# Reshaping an antibody interface with a Weissella metallo-endopeptidase

A tryptophan in a loop, beside helices rich in glutamate, marks this site on the ImmA/IrrE family metallo-endopeptidase from Weissella. The binder was an antibody Fv. All structures and outcomes were computed, with none measured by experiment.

Target sequence: MNETLIVGGTPYEVIEVEVIDNDPMIWGQTVYEKHQLLIKQGLDDVRKRQTIIHELLHAIFFESGYAEHEEEMVNRLGITLSAIKLVKENDTPETGMSDSELISFGF

Starting Fv: VH: EVQLVESGGGLMRPGGSLKLSCAASGFTFSRSEMSWVRQTPEKRLEWVAYISDSGGSTYYADTEKGRFTISRDNAKNTLYLQLSSLKIEDTAMYYCVRRAGFLSGALYWGQGTSVTVSS VL: DIKMTQSPSSMYASLGERVTFTCKASQDIHEGLSWFQQRPGKSPKTLIYRADYLVDGVPSRFSGSGSGQDYSLTISSLEYEDMGVYFCLQGFSYPYTFGGGTKLELK

Predicted starting complex, target first:
């Protein structure tokens, strides 16, 4: 079952495929004209999440009017975004983020 | 079967100009980031220039500051490097390099073309 | 610029030995590191990408590890065809920068 991400009102389908562009070393690809985020099958959960976030950022930039954008920036933002945690006000300072958890993107 | 074939190298005098080409096949060239990497006679590898898939973004190493121009023709599946104001230290084997997506960082290397600059 | 320091610069080893190469980055490169092998007279060939992913067709005796600033390439049991020069590359931040290489020679 494919999942859908609504990006600025535009639905993008997240599609797992065996290979992208006949190259097993490509992990992800954003296909703007088809509104698709292609993700290589077989990535571990951490790398799959990083890849989805990276390709989602491409879609976010595109739908926001930045059709040209830097891969280095997308990568750095993706690393930061992957680590965002929701911290509740009542967490104790001594233990840090005791009940915090990573923000889910629904995938 | 990614294939990258460089050409256009040769023997040049300082101050000369030369245009290198790289013919690409076996992948969707218009969706690939491309670069030129050189290897000096001392075997050091140096990243020379980068170009985005559309050609809209480029980066150059400080060492060639304003002397080199990377370009691409996506209709011909060809990458170019214009070398100008050549110096003896530009002597190297020049490689065409394809990056298989930024996140994985995997590289495919061409066979190289030799540029020699001597007086 | 991110400086990549490779060690040792050269190494002698016997067939069947375990061999380890190291690469240190001047800052965190978030596993954006690749390893290449170059045989005499040949272009470099990618062995490992994203710190620890093996390129298809590369023998399983090769492995990569590391995070942050410190990375390693290991050959579990040296074979004759493994002679050559090994380079690392950070692909995290422009300009991308290579290590100085480690030459591996038969003892």
């Amino acid at each position: 079952m494919n999942e859908t991400l609504i990006v600025g009102g535009t639905p993008y389908e997240v599609i797992e495929v065996e290979v992208i562009d006949n190259d097993p070393m490509i992990w992800g690809q954003t296909v703007y004209e088809k509104h698709q985020l292609l993700i290589k099958q077989g990535l571990d959960d951490v790398r799959k999440r990083q890849t989805i976030i990276h390709e989602l950022l491409h879609a976010i930039f595109f739908e926001s009017g930045y059709a040209e954008h830097e891969e280095e920036m997308v990568n750095r933002l993706g690393i930061t975004l992957s680590a965002i945690k929701l911290v509740k006000e009542n967490d104790t300072p001594e233990t840090g983020m005791s009940d915090s958890e990573l923000i889910s993107f629904g995938f | 079967e990614v294939q990258l074939v460089e050409s256009g190298g040769g023997l040049m005098r300082p101050g000369g100009s030369l245009k290198l080409s790289c013919a690409a096949s076996g992948f969707t060239f218009s969706r690939s980031e491309m670069s030129w990497v050189r290897q000096t006679p001392e075997k050091r590898l140096e990243w020379v220039a980068y170009i985005s898939d559309s050609g809209g973004s480029t980066y150059y190493a400080d060492t060639e500051k304003g002397r080199f121009t990377i370009s691409r023709d996506n209709a011909k599946n060809t990458l170019y490097l214009q070398l100008s104001s050549l110096k003896i230290e530009d002597t190297a084997m020049y490689y065409c390099v394809r990056r298989a997506g930024f996140l994985s960082g995997a590289l495919y290397w061409g066979q190289g073309t030799s540029v020699t600059v001597s007086s | 610029d991110i400086k990549m320091t490779q060690s040792p610069s050269s190494m002698y080893a016997s067939l069947g030995e375990r061999v380890t190469f190291t690469c240190k980055a001047s800052q965190d490169i978030h596993e954006g590191l690749s390893w290449f092998q170059q045989r005499p007279g040949k272009s470099p060939k990618t062995l490992i990408y994203r710190a620890d992913y093996l390129v298809d067709g590369v023998p399983s005796r090769f492995s990569g590890s590391g995070s942050g600033q410190d990375y390693s390439l290991t050959i579990s049991s040296l074979e004759y065809e493994d002679m050559g020069v090994y380079f690392c590359l950070q692909g995290f931040s422009y300009p991308y920068t290579f290590g100085g290489g480690t030459k591996l020679e038969l003892k």

Numbering is sequential along each chain. Antibody residues are labelled heavy or light, and all others belong to the target. Each design was built on, and compared with, the best so far, called the reference.

## Tryptophan in place of light Tyr53

With tryptophan here in CDR-L2, the prediction was essentially unchanged binding. Tyrosine had packed against target Trp27 and Arg47 and hydrogen-bonded to Asp44. Tryptophan kept Trp27 and reached Leu43, perhaps offsetting the lost bond. The starting design remained the reference.

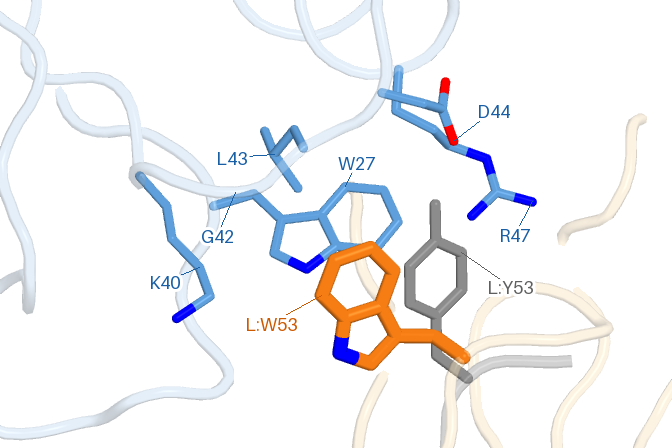
Tryptophan (orange) in place of light Tyr53 (gray), with target residues including Trp27, Leu43 and Asp44 in blue. Only one of the repeated predictions is pictured each time, with dashes for its possible hydrogen bonds; the text follows the consensus of the predictions, so the two can differ.

## Tyrosine in place of light Arg50

Our calculations indicated that this CDR-L2 replacement was about neutral, and it was not kept. Tyrosine preserved the Trp27 contact, removed a positive charge near target Arg47 and hydrogen-bonded to Gln50. However, light Ser93 lost its bond to Glu72.

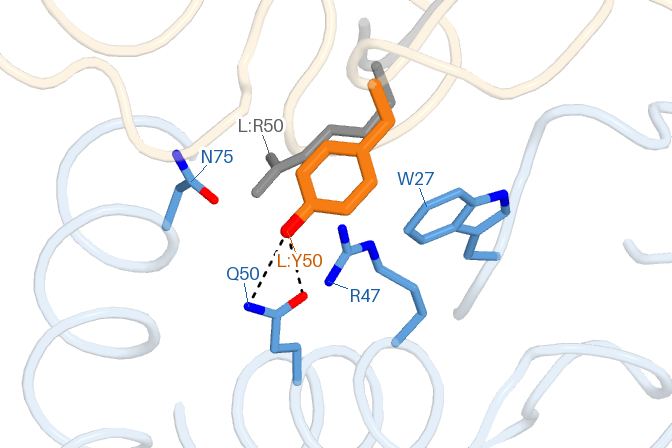
Tyrosine in place of light Arg50, with target Trp27, Arg47 and Gln50.

## Tyrosine in place of heavy Asp53

This CDR-H2 replacement was predicted to make the antibody bind better, and the design became the reference. Aspartate had made no steady contact, and tyrosine only grazed target Ala67, so contacts explained little. Removing a negative charge near an acidic loop may have helped.

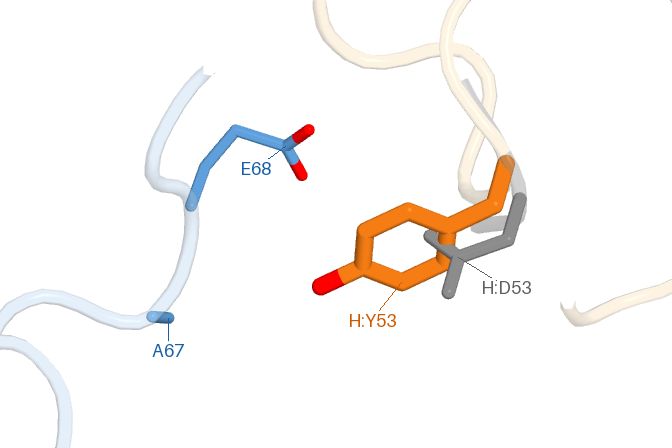
Tyrosine in place of heavy Asp53, with target Ala67 and Glu68.

## Histidine in place of heavy Phe102, tryptophan in place of light Tyr53

With both introduced, predicted binding was impaired, and the pair was dropped. In CDR-H3, phenylalanine had lain against target His54, Glu71, Glu72 and Asn75. The smaller, more polar histidine hydrogen-bonded to the first two but left the others. Tryptophan again traded Asp44 for Leu43; its earlier neutrality made histidine the likelier cause.

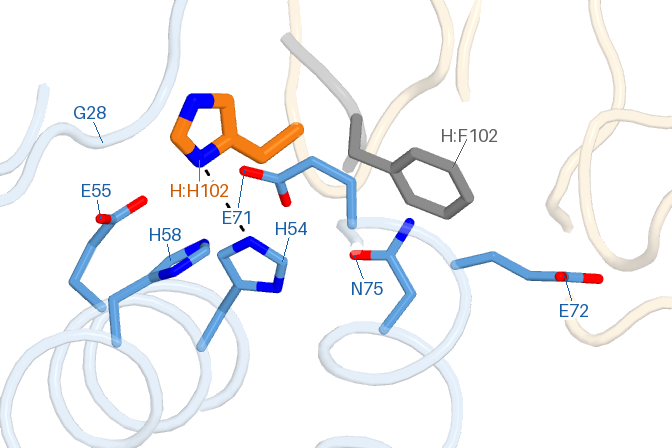
Histidine in place of heavy Phe102, with target His54, Glu71, Glu72 and Asn75.

## Phenylalanine in place of heavy Ala100, histidine in place of light Tyr49

Calculations indicated that this pair disfavored complex formation, so the reference stood. The CDR-H3 alanine and framework tyrosine had both touched target Met25. Neither successor did, although histidine retained Trp27, and the antibody shifted on the target. Poorer enclosure of the nonpolar methionine was a plausible cost.

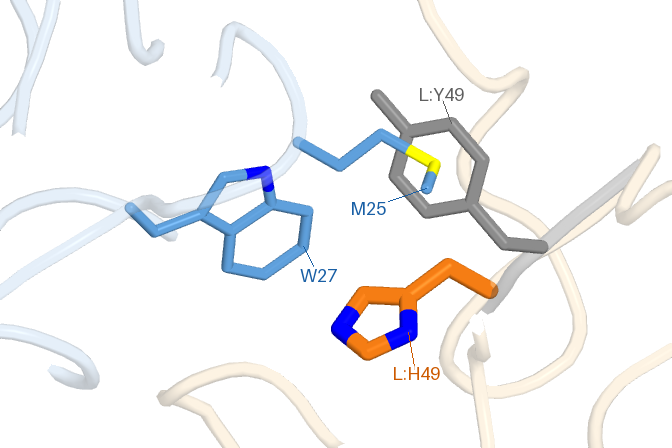
Histidine in place of light Tyr49, with target Met25 and Trp27.

## Proline in place of heavy Phe102, tyrosine in place of light His30

This design was expected to bind worse and was set aside. Proline, which is compact and constrains the backbone, lost target Glu72 while retaining His54, Glu71 and Asn75. In CDR-L1, tyrosine rested on Ile79 as histidine had. The contacts pointed toward proline without isolating it.

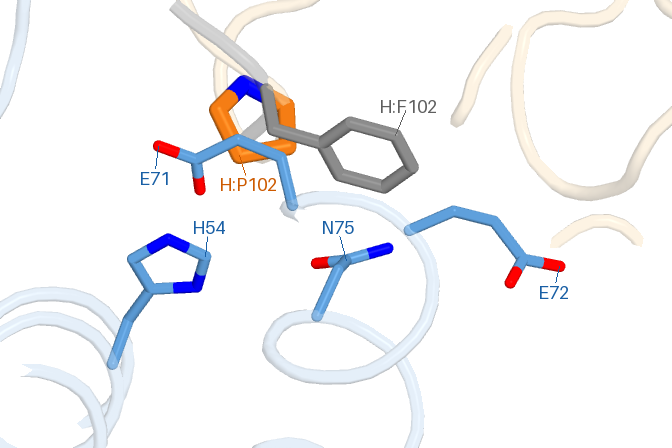
Proline in place of heavy Phe102, with target His54, Glu71, Glu72 and Asn75.

## Lysine in place of heavy Ser54, tryptophan in place of light Tyr53

The computed verdict was weaker binding, and neither was kept. The CDR-H2 serine had hydrogen-bonded to target Glu68; lysine merely lay against it, forming no salt bridge despite its opposite charge. Tryptophan touched Trp27, Leu43 and Arg47 but lost Asp44. Its neutrality alone suggested that lysine was the liability.

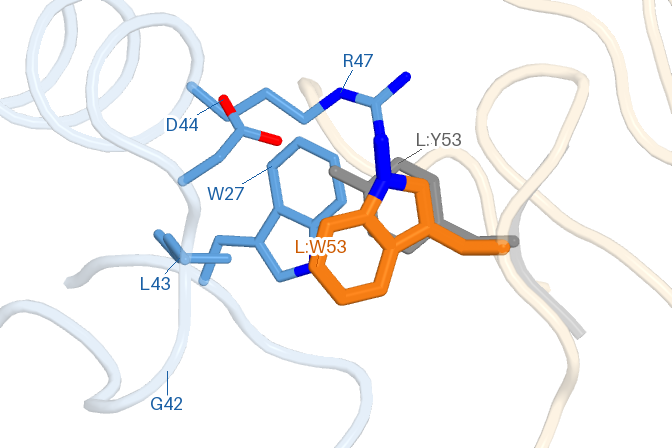
Tryptophan in place of light Tyr53, with target Trp27, Leu43, Asp44 and Arg47.

## Leucine in place of heavy Phe102, histidine in place of light Tyr94

Our calculations indicated that these replacements disfavored the complex, and they were discarded. Leucine lost target His54, perhaps for want of a broad aromatic face. In CDR-L3, histidine preserved tyrosine's packing and backbone hydrogen bond with Glu72. Neither effect was isolated.

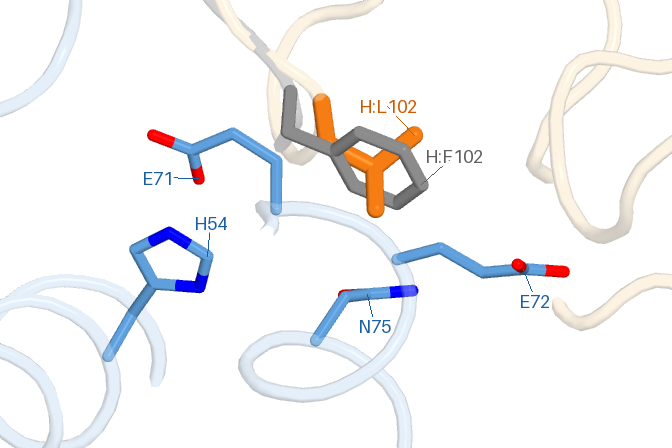
Leucine in place of heavy Phe102, with target His54, Glu71, Glu72 and Asn75.

## Arginine in place of light Tyr94

With arginine, the antibody was predicted to bind much as before, leaving the reference unchanged. Arginine kept the Glu72 contacts and added salt bridges to target Glu70 and Glu72. Heavy Ser57 lost its hydrogen bond to Glu70, possibly cancelling part of the benefit.

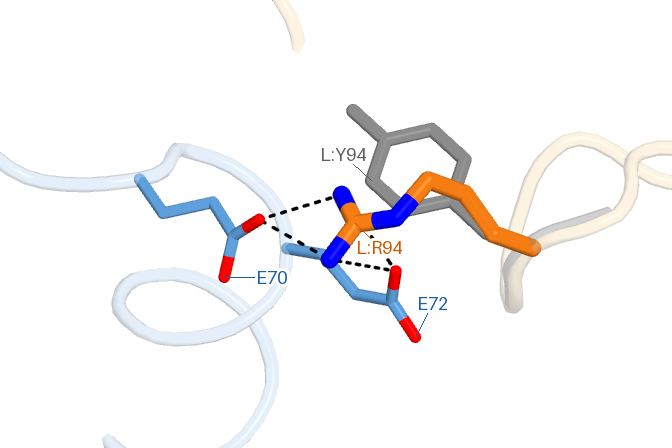
Arginine in place of light Tyr94, with target Glu70 and Glu72.

## Leucine in place of heavy Arg31

Introducing leucine into CDR-H1 impaired predicted binding, so arginine stayed. Leucine still touched target Gln29 but, being uncharged, could not maintain the salt bridge to target Glu33. Heavy Phe102 also left Glu71 and Glu72, suggesting a wider disturbance.

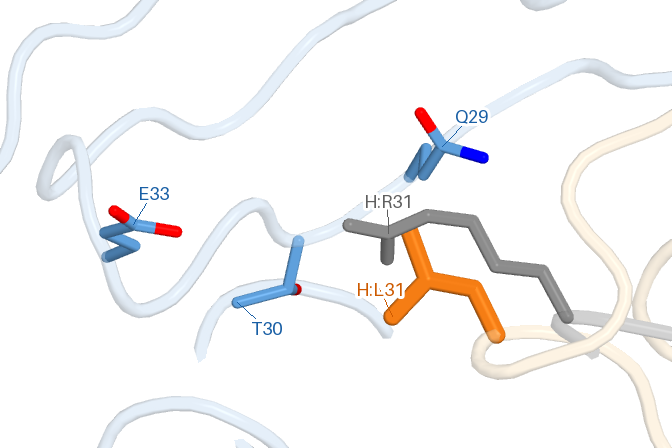
Leucine in place of heavy Arg31, with target Gln29, Thr30 and Glu33.

## Glycine in place of heavy Ala100, methionine in place of light Phe92

Calculations indicated that this pair strongly disfavored complex formation, and it was dropped. Glycine lacked the methyl group that had touched target Met25. In CDR-L3, methionine kept Ile79 but lost phenylalanine's contact with Arg76. Heavy Phe102 and heavy Leu103 also changed partners, perhaps reflecting a looser CDR-H3, though either replacement could have been responsible.

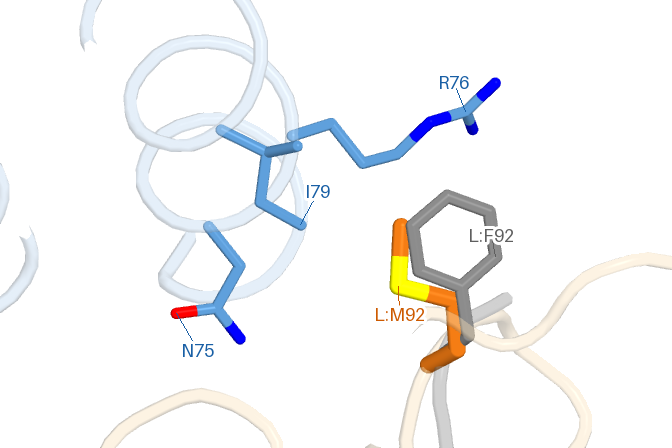
Methionine in place of light Phe92, with target Arg76 and Ile79.

## Asparagine in place of heavy Ser57, leucine in place of light Tyr53

The antibody was expected to bind far worse, and the reference held. In CDR-H2, asparagine hydrogen-bonded to target Glu68 instead of Glu70. Leucine retained Trp27 but lost the bond to Asp44, without reaching Leu43 as tryptophan had. Their separate costs remained unknown.

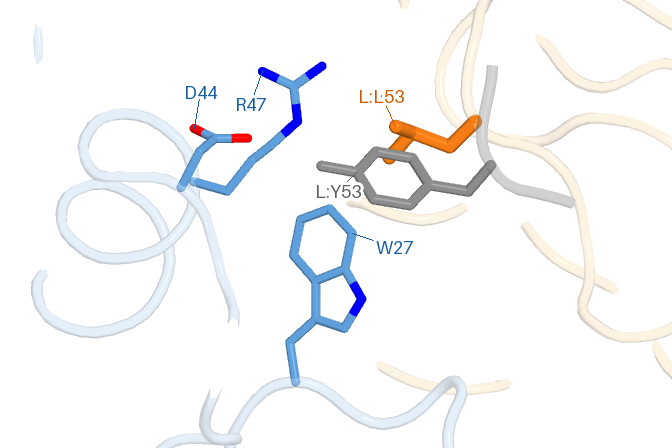
Leucine in place of light Tyr53, with target Trp27, Asp44 and Arg47.

## Tryptophan in place of heavy Phe102

With tryptophan, the prediction was no appreciable change, and phenylalanine stayed. The larger ring preserved the contacts with target His54, Glu71, Glu72 and Asn75, although heavy Ser57 lost its bond to Glu70. Beside the designs with histidine, proline and leucine, this suggested a preference for a large aromatic face.

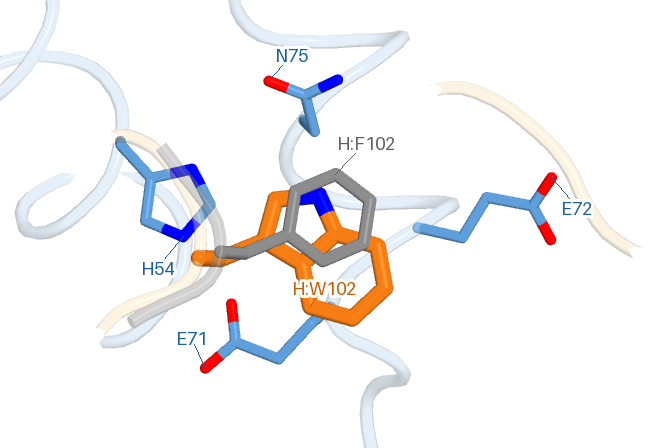
Tryptophan in place of heavy Phe102, with target His54, Glu71, Glu72 and Asn75.

## Glycine in place of heavy Arg98, tryptophan in place of light Tyr94

Our calculations indicated that these replacements greatly disfavored the complex, and they were discarded. The CDR-H3 arginine had formed a salt bridge with target Asp23, which glycine cannot do, while tyrosine had contacted Glu72. No reliable binding arrangement emerged, so the new contacts and the cause were uncertain.

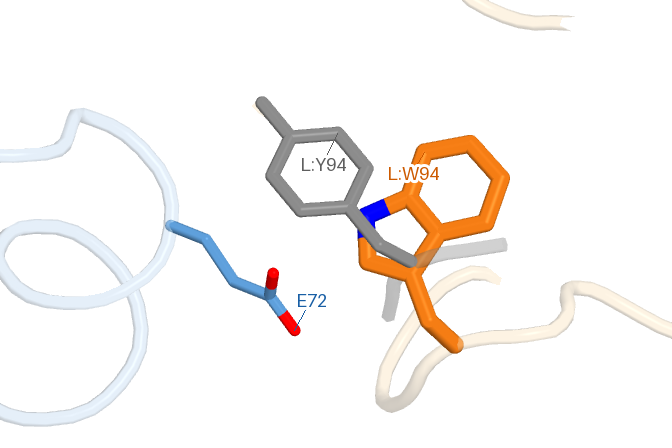
Tryptophan in place of light Tyr94, with target Glu72.

## Serine in place of heavy Gly101, arginine in place of light Tyr94

This design was predicted to bind better and became the reference. The CDR-H3 glycine had made no steady contact, whereas serine touched target Ile26 and hydrogen-bonded to the Trp27 backbone. Arginine again bridged Glu70 and Glu72. Because arginine alone had been neutral, the gain probably came from serine or from the combination.

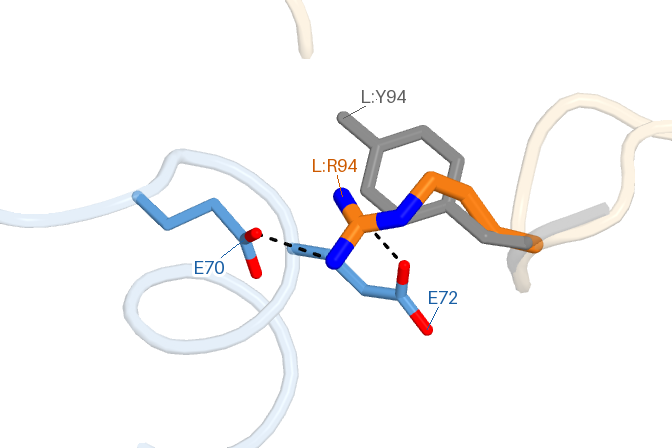
Arginine in place of light Tyr94, with target Glu70 and Glu72.

## Glycine in place of light Tyr96

The computed verdict was about the same binding, and the replacement was not kept. This CDR-L3 tyrosine had only brushed target Glu72, and glycine made no steady contact, suggesting that the ring contributed little to the interface.

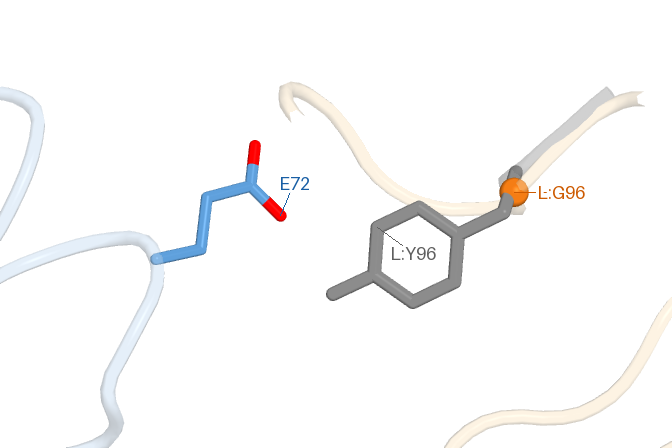
Glycine in place of light Tyr96, with target Glu72.

## Aspartate in place of heavy Ser101, tyrosine in place of light His30

Calculations indicated that this pair favored complex formation, and both were kept. Aspartate packed against target Ile26 and Trp27, but lost serine's hydrogen bond and sat near the like-charged Glu55. Tyrosine retained Ile79. Elsewhere, light Glu31 gained a salt bridge to Arg47, while heavy Ala100 left Met25. These mixed changes did not clearly explain the gain or assign it to either replacement.

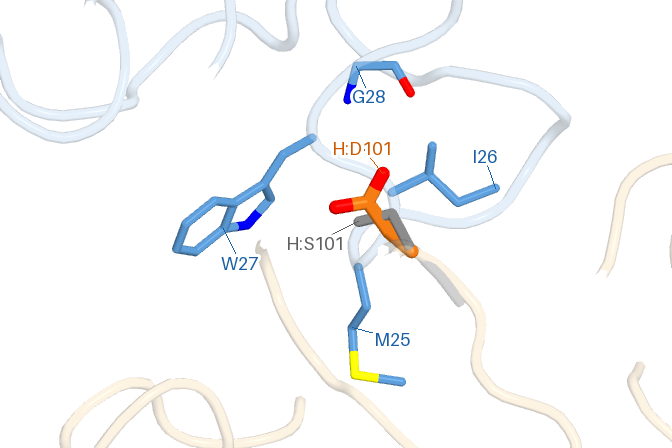
Aspartate in place of heavy Ser101, with target Met25, Ile26 and Trp27.

## The resulting antibody

That last design was the best overall, carrying heavy Tyr53, heavy Asp101, light Tyr30 and light Arg94. Its interface was confidently modelled, and its predicted binding was far better than at the start.

Final Fv: VH: EVQLVESGGGLMRPGGSLKLSCAASGFTFSRSEMSWVRQTPEKRLEWVAYISYSGGSTYYADTEKGRFTISRDNAKNTLYLQLSSLKIEDTAMYYCVRRADFLSGALYWGQGTSVTVSS VL: DIKMTQSPSSMYASLGERVTFTCKASQDIYEGLSWFQQRPGKSPKTLIYRADYLVDGVPSRFSGSGSGQDYSLTISSLEYEDMGVYFCLQGFSRPYTFGGGTKLELK

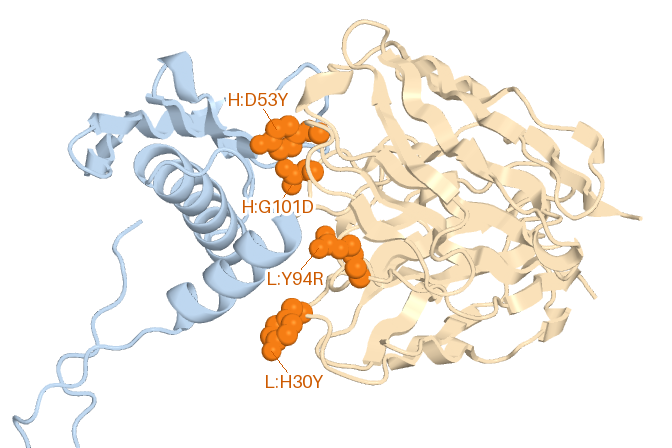
The final complex, with the target pale blue, the antibody pale orange and the changed side chains as orange spheres.

## What the predictions favor at this site

The predictions favored enclosing target Met25 and Trp27 with aromatic and nonpolar side chains, including light Tyr49, light Tyr53 and heavy Leu103. Heavy position 102 suited phenylalanine or tryptophan against the Glu71 helix, while light Phe92 and light Tyr30 covered Ile79. Heavy position 101 appeared to benefit from a small polar side chain reaching Ile26, and heavy position 53 preferred tyrosine to aspartate.

Acidic target residues were met by heavy Arg98 at Asp23, heavy Ser54 at Glu68 and light Arg94 at Glu70 and Glu72, although added salt bridges alone did not ensure a predicted gain. Arginine was favored over leucine at heavy position 31, even though its salt bridge was absent from the final model.

The predictions argued against smaller side chains at heavy position 102, lysine at heavy position 54, glycine at heavy positions 98 or 100, and loss of the aromatic ring at light positions 53 or 92. These warnings came from paired replacements, so each remains an inference.